# Shaping a nanobody against a bacterial LprI domain

The target was a bacterial protein containing a lysozyme inhibitor LprI N-terminal domain. Its site was mostly helical, with acidic side chains surrounding hydrophobic ones. All structures and outcomes here were computed from models of the complex, not measured.

Target sequence: MQQLESLYRQGYQSEVVDRTLEKMIALENAQTRRELEIIEADLQVYERQYQMTSRDFQERFHDGELGDGADYFEWSALCDMAQILRERLHALQSER

Starting nanobody: EVQLVESGGGLVQAGGSLRLSCVASGISNFYLVQAWYRQPPGNERDWVATIGARSIYYADSVKGRFTVSRDNAKNTLYLQMNSLEPEDTATYYCWDRLRKIWGQGTLVTVSS

The predicted pose of the binder on its target:
Amino acid sequence: MQQLESLYRQGYQSEVVDRTLEKMIALENAQTRRELEIIEADLQVYERQYQMTSRDFQERFHDGELGDGADYFEWSALCDMAQILRERLHALQSER
Amino acid sequence: EVQLVESGGGLVQAGGSLRLSCVASGISNFYLVQAWYRQPPGNERDWVATIGARSIYYADSVKGRFTVSRDNAKNTLYLQMNSLEPEDTATYYCWDRLRKIWGQGTLVTVSS
Repeated sequence: MQQLESLYRQGYQSEVVDRTLEKMIALENAQTRRELEIIEADLQVYERQYQMTSRDFQERFHDGELGDGADYFEWSALCDMAQILRERLHALQSER
Repeated sequence: EVQLVESGGGLVQAGGSLRLSCVASGISNFYLVQAWYRQPPGNERDWVATIGARSIYYADSVKGRFTVSRDNAKNTLYLQMNSLEPEDTATYYCWDRLRKIWGQGTLVTVSS
């Protein structure tokens, strides 16, 4: 009886764990894509407003070439988050 | 429904400390980009600090006195305010940049 129960538990828990992990990965991927789309749209708004690409902005911001401003700090934070979300999407796709 | 609720405000003497909290409800990922703003009586809302994934930025007027932190497991943003001055008197708001929502605010009054 213990051997049969152990086989069911190991097999059942393995399948449940695998299915649960696959579902969690799919949900995380979809959420990450939606968040990245929102952030990229906001980056485009900043790029138009300041007539500068986010890449050039980050270089100038980190070099101290830009003045103070809540916009600049939010722009930099959004750039960092976009990079993190892009890396997360690549990792989630690799785990298929 | 997504909401931000600030708490921890009150009356404090100059030189004192307060810790503000901003709890998010209806949000499953409160770790993106958030900020603290404040509105002094009769004035415009001023930026205080921004916390992102890798960096935290402060207005010059609060650097060295205020510290932002975040507990992503609790969906809570914190503002530790030390060495408070009468000029810090304001209603403090948290801001979620991704969802573009404000909290209702918590009043901080610093008496001399």

Numbering runs sequentially along each chain rather than by an antibody convention. Each step changed the binder and was compared with the parent sequence, the best design up to that point.

## Step 1: valine in place of Leu98

Valine in place of Leu98, in CDR3, was predicted to stabilize the complex. Leucine had rested against target Glu35, Ile38 and Ile39, whereas valine reached only Ile39. Binder Arg99 gained a salt bridge to target Glu35, while polar links to target Glu87 and Glu74 disappeared. The shorter side chain may have let the loop resettle, though these mixed contacts did not clearly explain the gain. Val98 was carried forward.

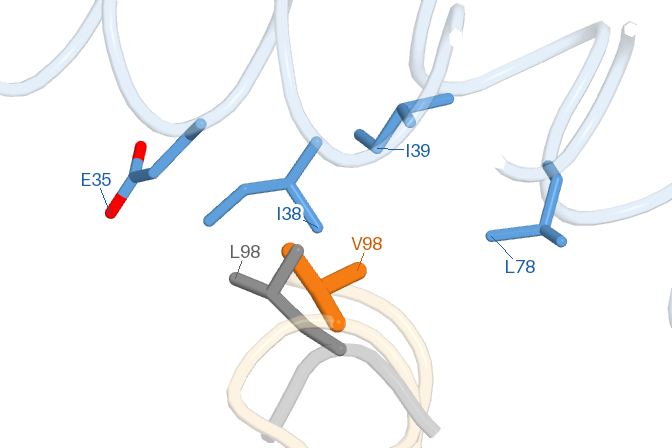
Valine in place of Leu98 near Glu35, Ile38 and Ile39, with the old side chain gray, the new orange and target residues blue. In every panel, a dashed line is a polar contact in that particular model; only those that persist from model to model count as bonds in the text.

## Step 2: serine in place of Thr50, lysine of Arg54, serine of Tyr57

With serine in place of both Thr50 and Tyr57, and lysine in place of Arg54, predicted binding was reduced. Among these CDR2 residues, Lys54 still met target Asp80, and both serines touched target Phe73. However, tyrosine's contact with target Phe61 and its hydrogen bond to Ser76 vanished, and binder Trp47 left target Ala70 and Phe73. Weaker aromatic packing was a plausible cause.

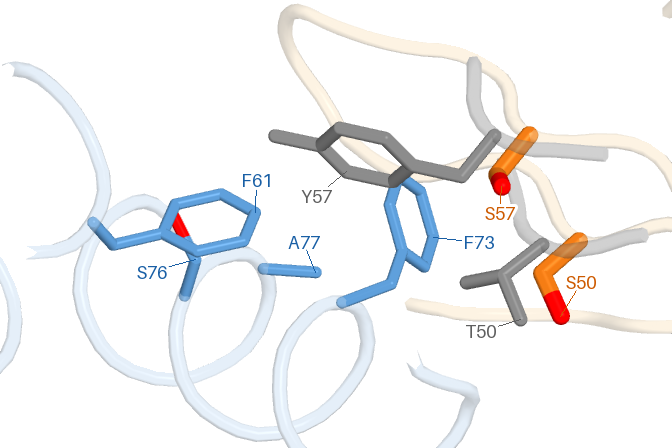
Serines in place of Tyr57 and Thr50, with target Phe61, Phe73, Ser76 and Ala77.

## Step 3: glutamine in place of Arg97

Glutamine in place of Arg97, in CDR3, brought a predicted loss. Arginine had formed salt bridges with target Asp42 and Glu74. Glutamine hydrogen-bonded to Asp42 and still lay against target Leu78, but no longer engaged Glu74. In this parent sequence, a neutral amide apparently could not make up for the charge.

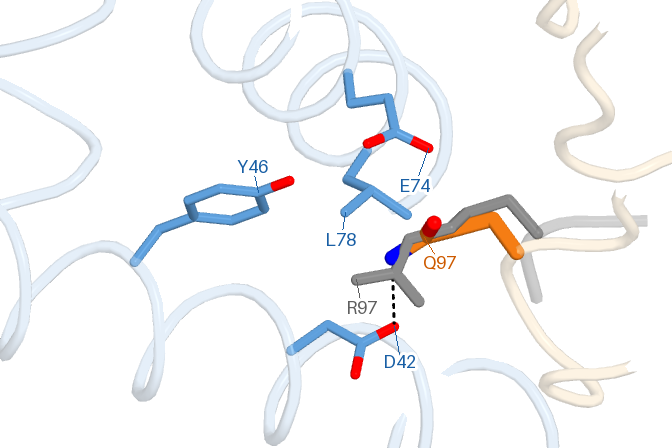
Glutamine in place of Arg97, with target Asp42, Glu74 and Leu78.

## Step 4: proline in place of Ala53

Proline in place of Ala53, in CDR2, was predicted to be helpful. Alanine had only grazed target Met81 and Ile84, while the proline ring settled against both and against Asp80. It probably filled spare room on the helix and may also have stiffened the loop. Pro53 joined the parent sequence.

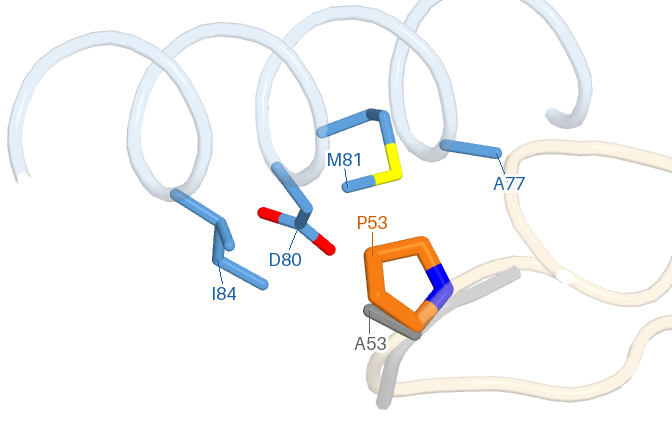
Proline in place of Ala53, with target Asp80, Met81 and Ile84.

## Step 5: valine in place of Tyr57

Valine in place of Tyr57 was predicted to destabilize the complex severely. Tyrosine had lain against target Phe61 and Phe73 and hydrogen-bonded to Ser76, but the variant could not be placed reliably on the target. Valine presumably lacked the reach and flat surface to cover that aromatic patch.

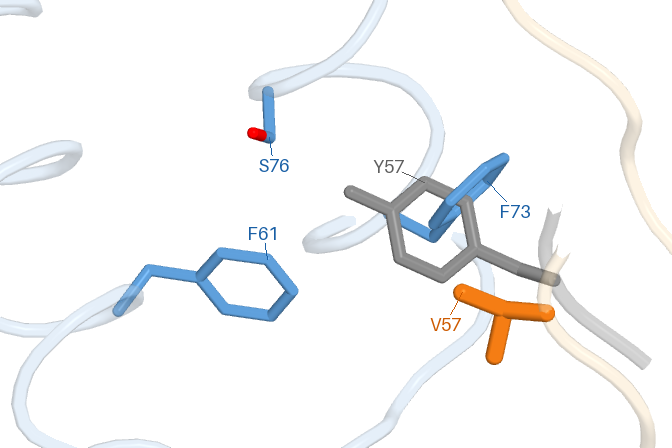
Valine in place of Tyr57, with target Phe61, Phe73 and Ser76.

## Step 6: tyrosine in place of Leu32, glutamine of Arg97, phenylalanine of Val98

Tyrosine in place of Leu32, glutamine in place of Arg97 and phenylalanine in place of Val98 together improved predicted binding. In CDR1, Tyr32 kept leucine's packing on target Glu35 and Met81 and added a hydrogen bond to Glu35. Phe98 extended beyond target Ile39 to Glu35 and Ile38. Gln97 gave up the salt bridges but hydrogen-bonded to target Asp42 and packed against Glu74 and Leu78.

Because glutamine alone had been unfavorable, the aromatic residues may have outweighed its cost or altered its setting, but neither was isolated. All three changes were kept.

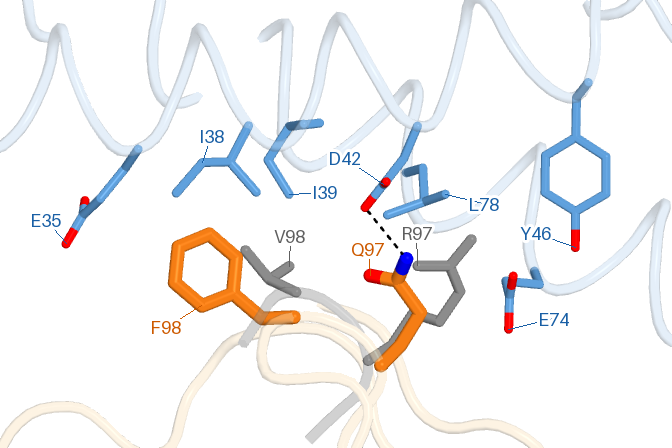
Glutamine in place of Arg97 and phenylalanine in place of Val98, with target Glu35, Ile38, Ile39, Asp42, Glu74 and Leu78.

## Step 7: proline in place of Asn29, aspartate of Tyr31, arginine of Gly52

Proline in place of Asn29, aspartate in place of Tyr31 and arginine in place of Gly52 were predicted to be harmful. The CDR1 residues Asn29 and Tyr31 had hydrogen-bonded to target Glu35, with Tyr31 also engaging Arg88 and Met81. Neither replacement held a stable contact. The binder adopted another pose, in which CDR2 position 52, formerly near target Ala77, formed salt bridges with Glu35 and Asp42. These apparently did not compensate for the original arrangement.

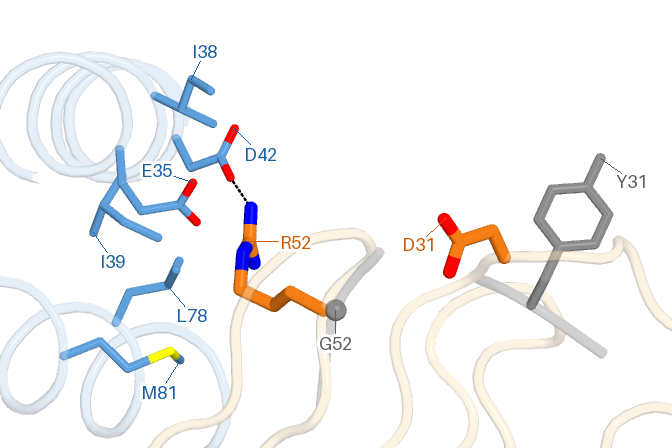
Arginine in place of Gly52 and aspartate in place of Tyr31 near target Glu35, Ile39, Asp42 and Met81, with the old binder laid onto the new pose.

## Step 8: methionine in place of Tyr32, isoleucine of Val33, phenylalanine of Gly52

A large predicted loss followed methionine in place of Tyr32, isoleucine in place of Val33 and phenylalanine in place of Gly52. No dependable pose emerged. Methionine could not reproduce tyrosine's hydrogen bond to target Glu35. Val33 had already fitted against target Ala77 and Leu78, with Gly52 close by, so extra bulk may have crowded the helix.

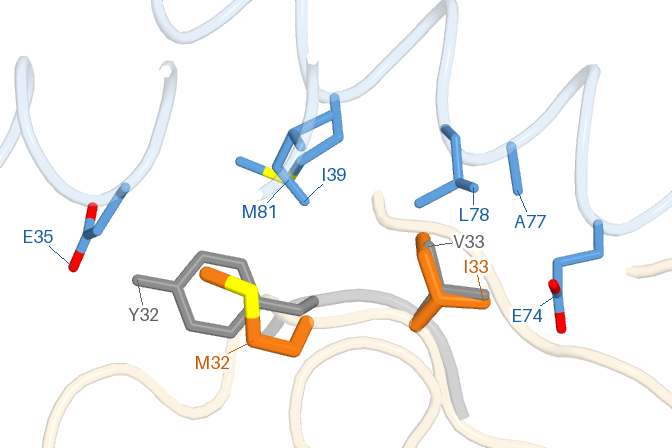
Methionine in place of Tyr32 and isoleucine in place of Val33, laid onto the earlier pose near target Glu35, Ala77, Leu78 and Met81.

## Step 9: phenylalanine in place of Tyr57, aspartate of Trp95, tyrosine of Phe98

Predicted binding fell sharply with phenylalanine in place of Tyr57, aspartate in place of Trp95 and tyrosine in place of Phe98. Both aromatic replacements retained their packing, but Phe57 lacked the hydroxyl for target Ser76. In CDR3, Trp95 had brushed target Glu74, which aspartate might repel, and Asp95 found no lasting partner. Binder Gln97 also lost target Asp42 and Leu78. The cost could not be assigned to one change.

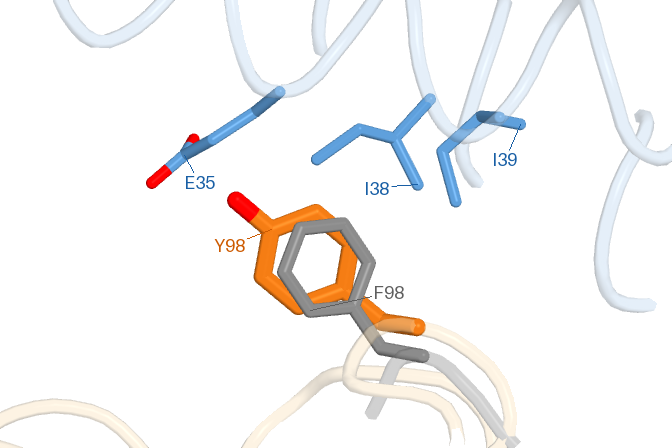
Tyrosine in place of Phe98, with target Glu35, Ile38 and Ile39.

## Step 10: isoleucine in place of Phe98

Isoleucine in place of Phe98 was predicted to be very harmful. It kept target Ile38 and Ile39 but missed Glu35, and binder Arg54 slipped off target Ile84. A new hydrogen bond from binder Gln97 to target Glu74 did not offset this. The ring's broad face seemed to matter in this parent sequence, although valine's earlier advantage over leucine showed that size alone was no explanation.

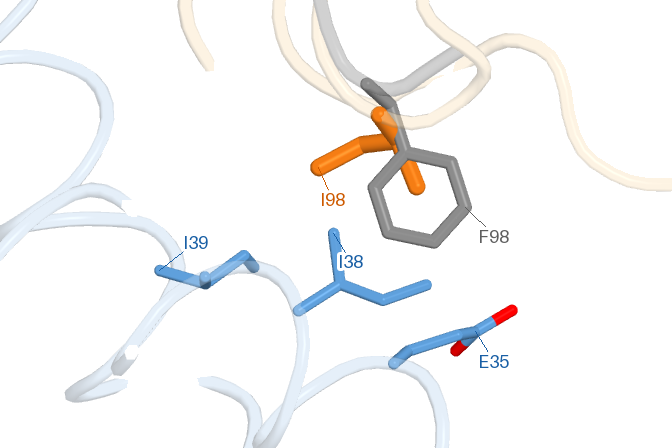
Isoleucine in place of Phe98, with target Glu35, Ile38 and Ile39.

## Step 11: lysine in place of Arg54

Lysine in place of Arg54 left predicted binding essentially unchanged. It preserved the packing against target Asp80 and Ile84 but dropped the hydrogen bond to Gln83, suggesting that this bond contributed little. The parent sequence retained arginine.

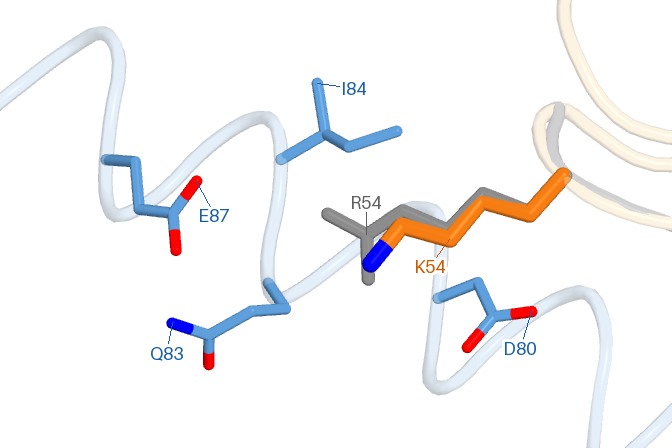
Lysine in place of Arg54, with target Asp80, Gln83 and Ile84.

## Step 12: valine in place of Gln97

Valine in place of Gln97 was predicted to destabilize the complex. It still touched target Glu74 and Leu78 but could not hydrogen-bond to Asp42, and binder Tyr31 lost target Met81. The position appeared to need a polar tip as well as packing.

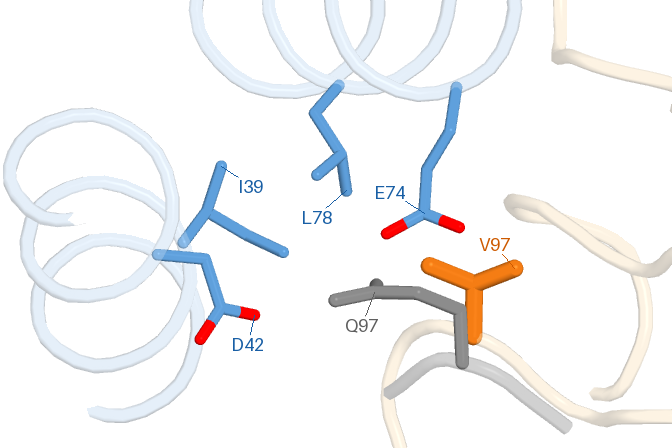
Valine in place of Gln97, with target Asp42, Glu74 and Leu78.

## Step 13: serine in place of Thr50

Serine in place of Thr50 produced a large predicted loss. Both residues merely skimmed target Glu74, so direct contact did not explain it. Elsewhere, binder Tyr37 gained a hydrogen bond to Glu74, but binder Tyr31 lost target Met81 and Arg88, and binder Gln97 lost its bond to target Asp42. Threonine's methyl group may have helped to seat the binder.

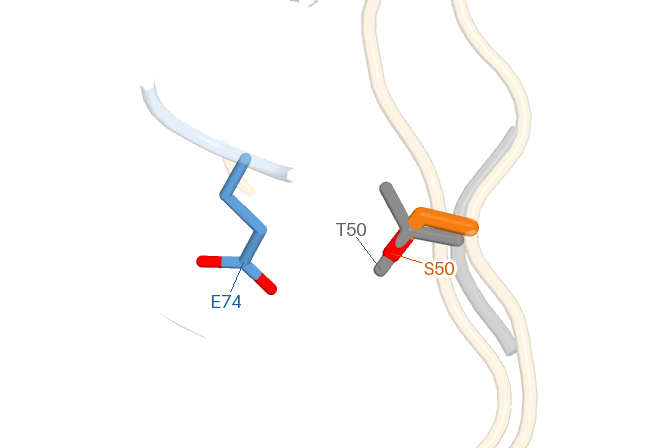
Serine in place of Thr50, with target Glu74.

## Step 14: alanine in place of Pro53, arginine of Gln97, tyrosine of Phe98

Alanine in place of Pro53, arginine in place of Gln97 and tyrosine in place of Phe98 reduced predicted binding. Arginine restored the salt bridges to target Asp42 and Glu74, and tyrosine matched phenylalanine's contacts. Alanine, however, gave up the close fit against target Asp80, Met81 and Ile84. That agreed with step 4, though the other changes may have contributed.

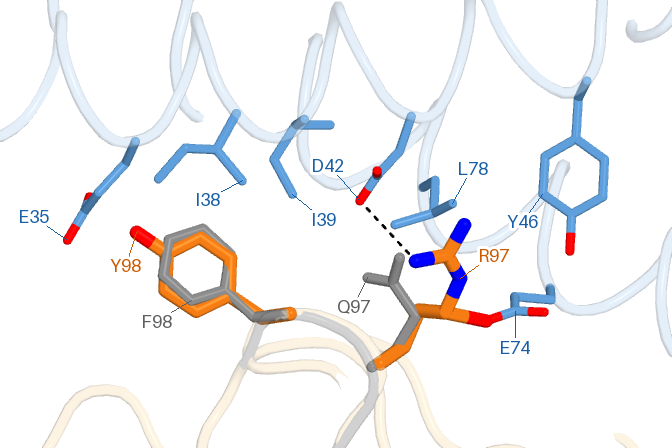
Arginine in place of Gln97 and tyrosine in place of Phe98, with target Glu35, Ile38, Ile39, Asp42 and Glu74.

## Step 15: aspartate in place of Thr50

Aspartate in place of Thr50 was predicted to destabilize the complex greatly, and no credible pose was found. Threonine had sat beside target Glu74, so charge repulsion was plausible. Since neutral serine also fared badly, threonine's branched shape probably mattered too.

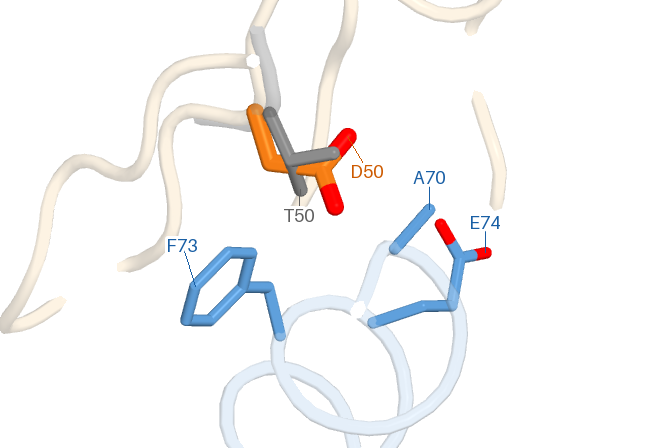
Aspartate in place of Thr50, with target Ala70, Phe73 and Glu74.

## Step 16: lysine in place of Tyr31, valine of Tyr32, isoleucine of Gly52

Lysine in place of Tyr31, valine in place of Tyr32 and isoleucine in place of Gly52 gave a steep predicted loss. The binder's placement became uncertain. Both tyrosines had hydrogen-bonded to target Glu35 and covered Met81. Their removal, added bulk near target Ala77, or both could have been responsible.

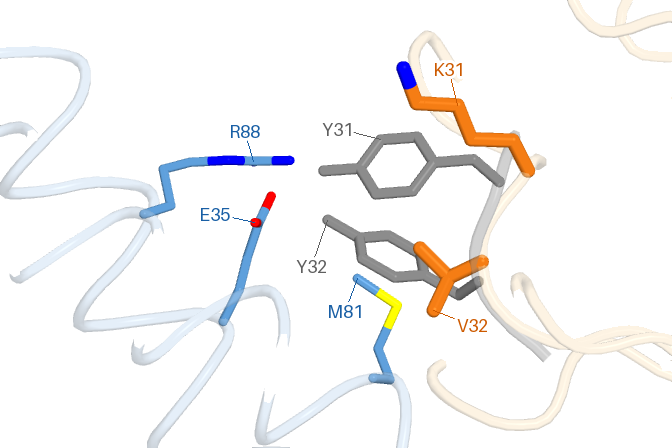
Valine in place of Tyr32 and lysine in place of Tyr31, laid onto the earlier pose near target Glu35, Met81 and Arg88.

## Step 17: histidine in place of Tyr32, lysine of Arg54, glutamate of Trp95

Histidine in place of Tyr32, lysine in place of Arg54 and glutamate in place of Trp95 were together predicted to be harmful. Histidine preserved the contacts with target Glu35 and Met81, and lysine alone had been tolerated. Glu95 held no stable contact, while binder Gln97 left target Asp42 and Leu78 and hydrogen-bonded to Glu74. As in step 9, an acid at position 95 was suspect but not isolated.

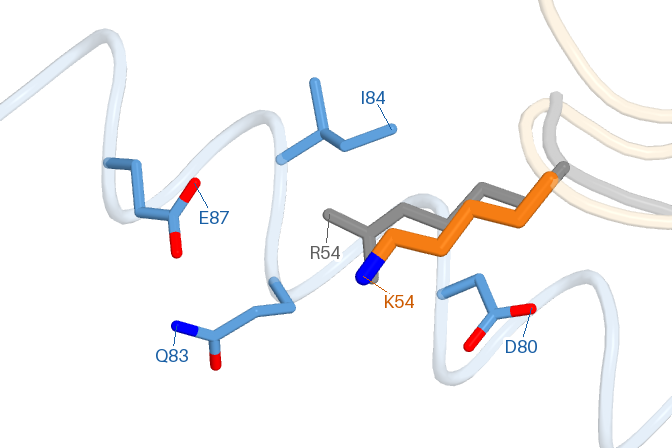
Lysine in place of Arg54, with target Asp80, Gln83 and Ile84.

## The resulting design

The best design came from step 6 and differed from the start by Tyr32, Pro53, Gln97 and Phe98. Its predicted binding was greatly improved, and its interface was modeled with confidence.

Final nanobody: EVQLVESGGGLVQAGGSLRLSCVASGISNFYYVQAWYRQPPGNERDWVATIGPRSIYYADSVKGRFTVSRDNAKNTLYLQMNSLEPEDTATYYCWDQFRKIWGQGTLVTVSS

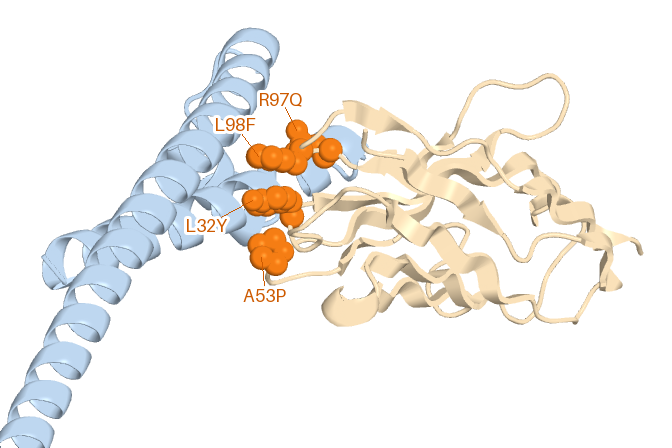
The final complex, with the target pale blue, the binder pale orange and side chains differing from the start as orange spheres.

## What this target wants from a binder

The predictions favored aromatic cover on the target's hydrophobic patches: binder Tyr57 against Phe61 and Phe73, alongside Trp47, and binder Phe98 across Glu35, Ile38 and Ile39. Binder Tyr31 and Tyr32 combined packing on target Met81 with hydrogen bonds to Glu35, and binder Pro53 fitted against target Asp80, Met81 and Ile84. Binder position 97 favored a long hydrogen-bond donor reaching target Asp42, position 54 accepted arginine or lysine, and position 50 preferred threonine.

The predictions argued against shrinking the rings at binder positions 57 and 98, or putting serine or aspartate at 50. Acids at 95 and bulk at 52 also looked unfavorable, although both were seen only alongside other changes.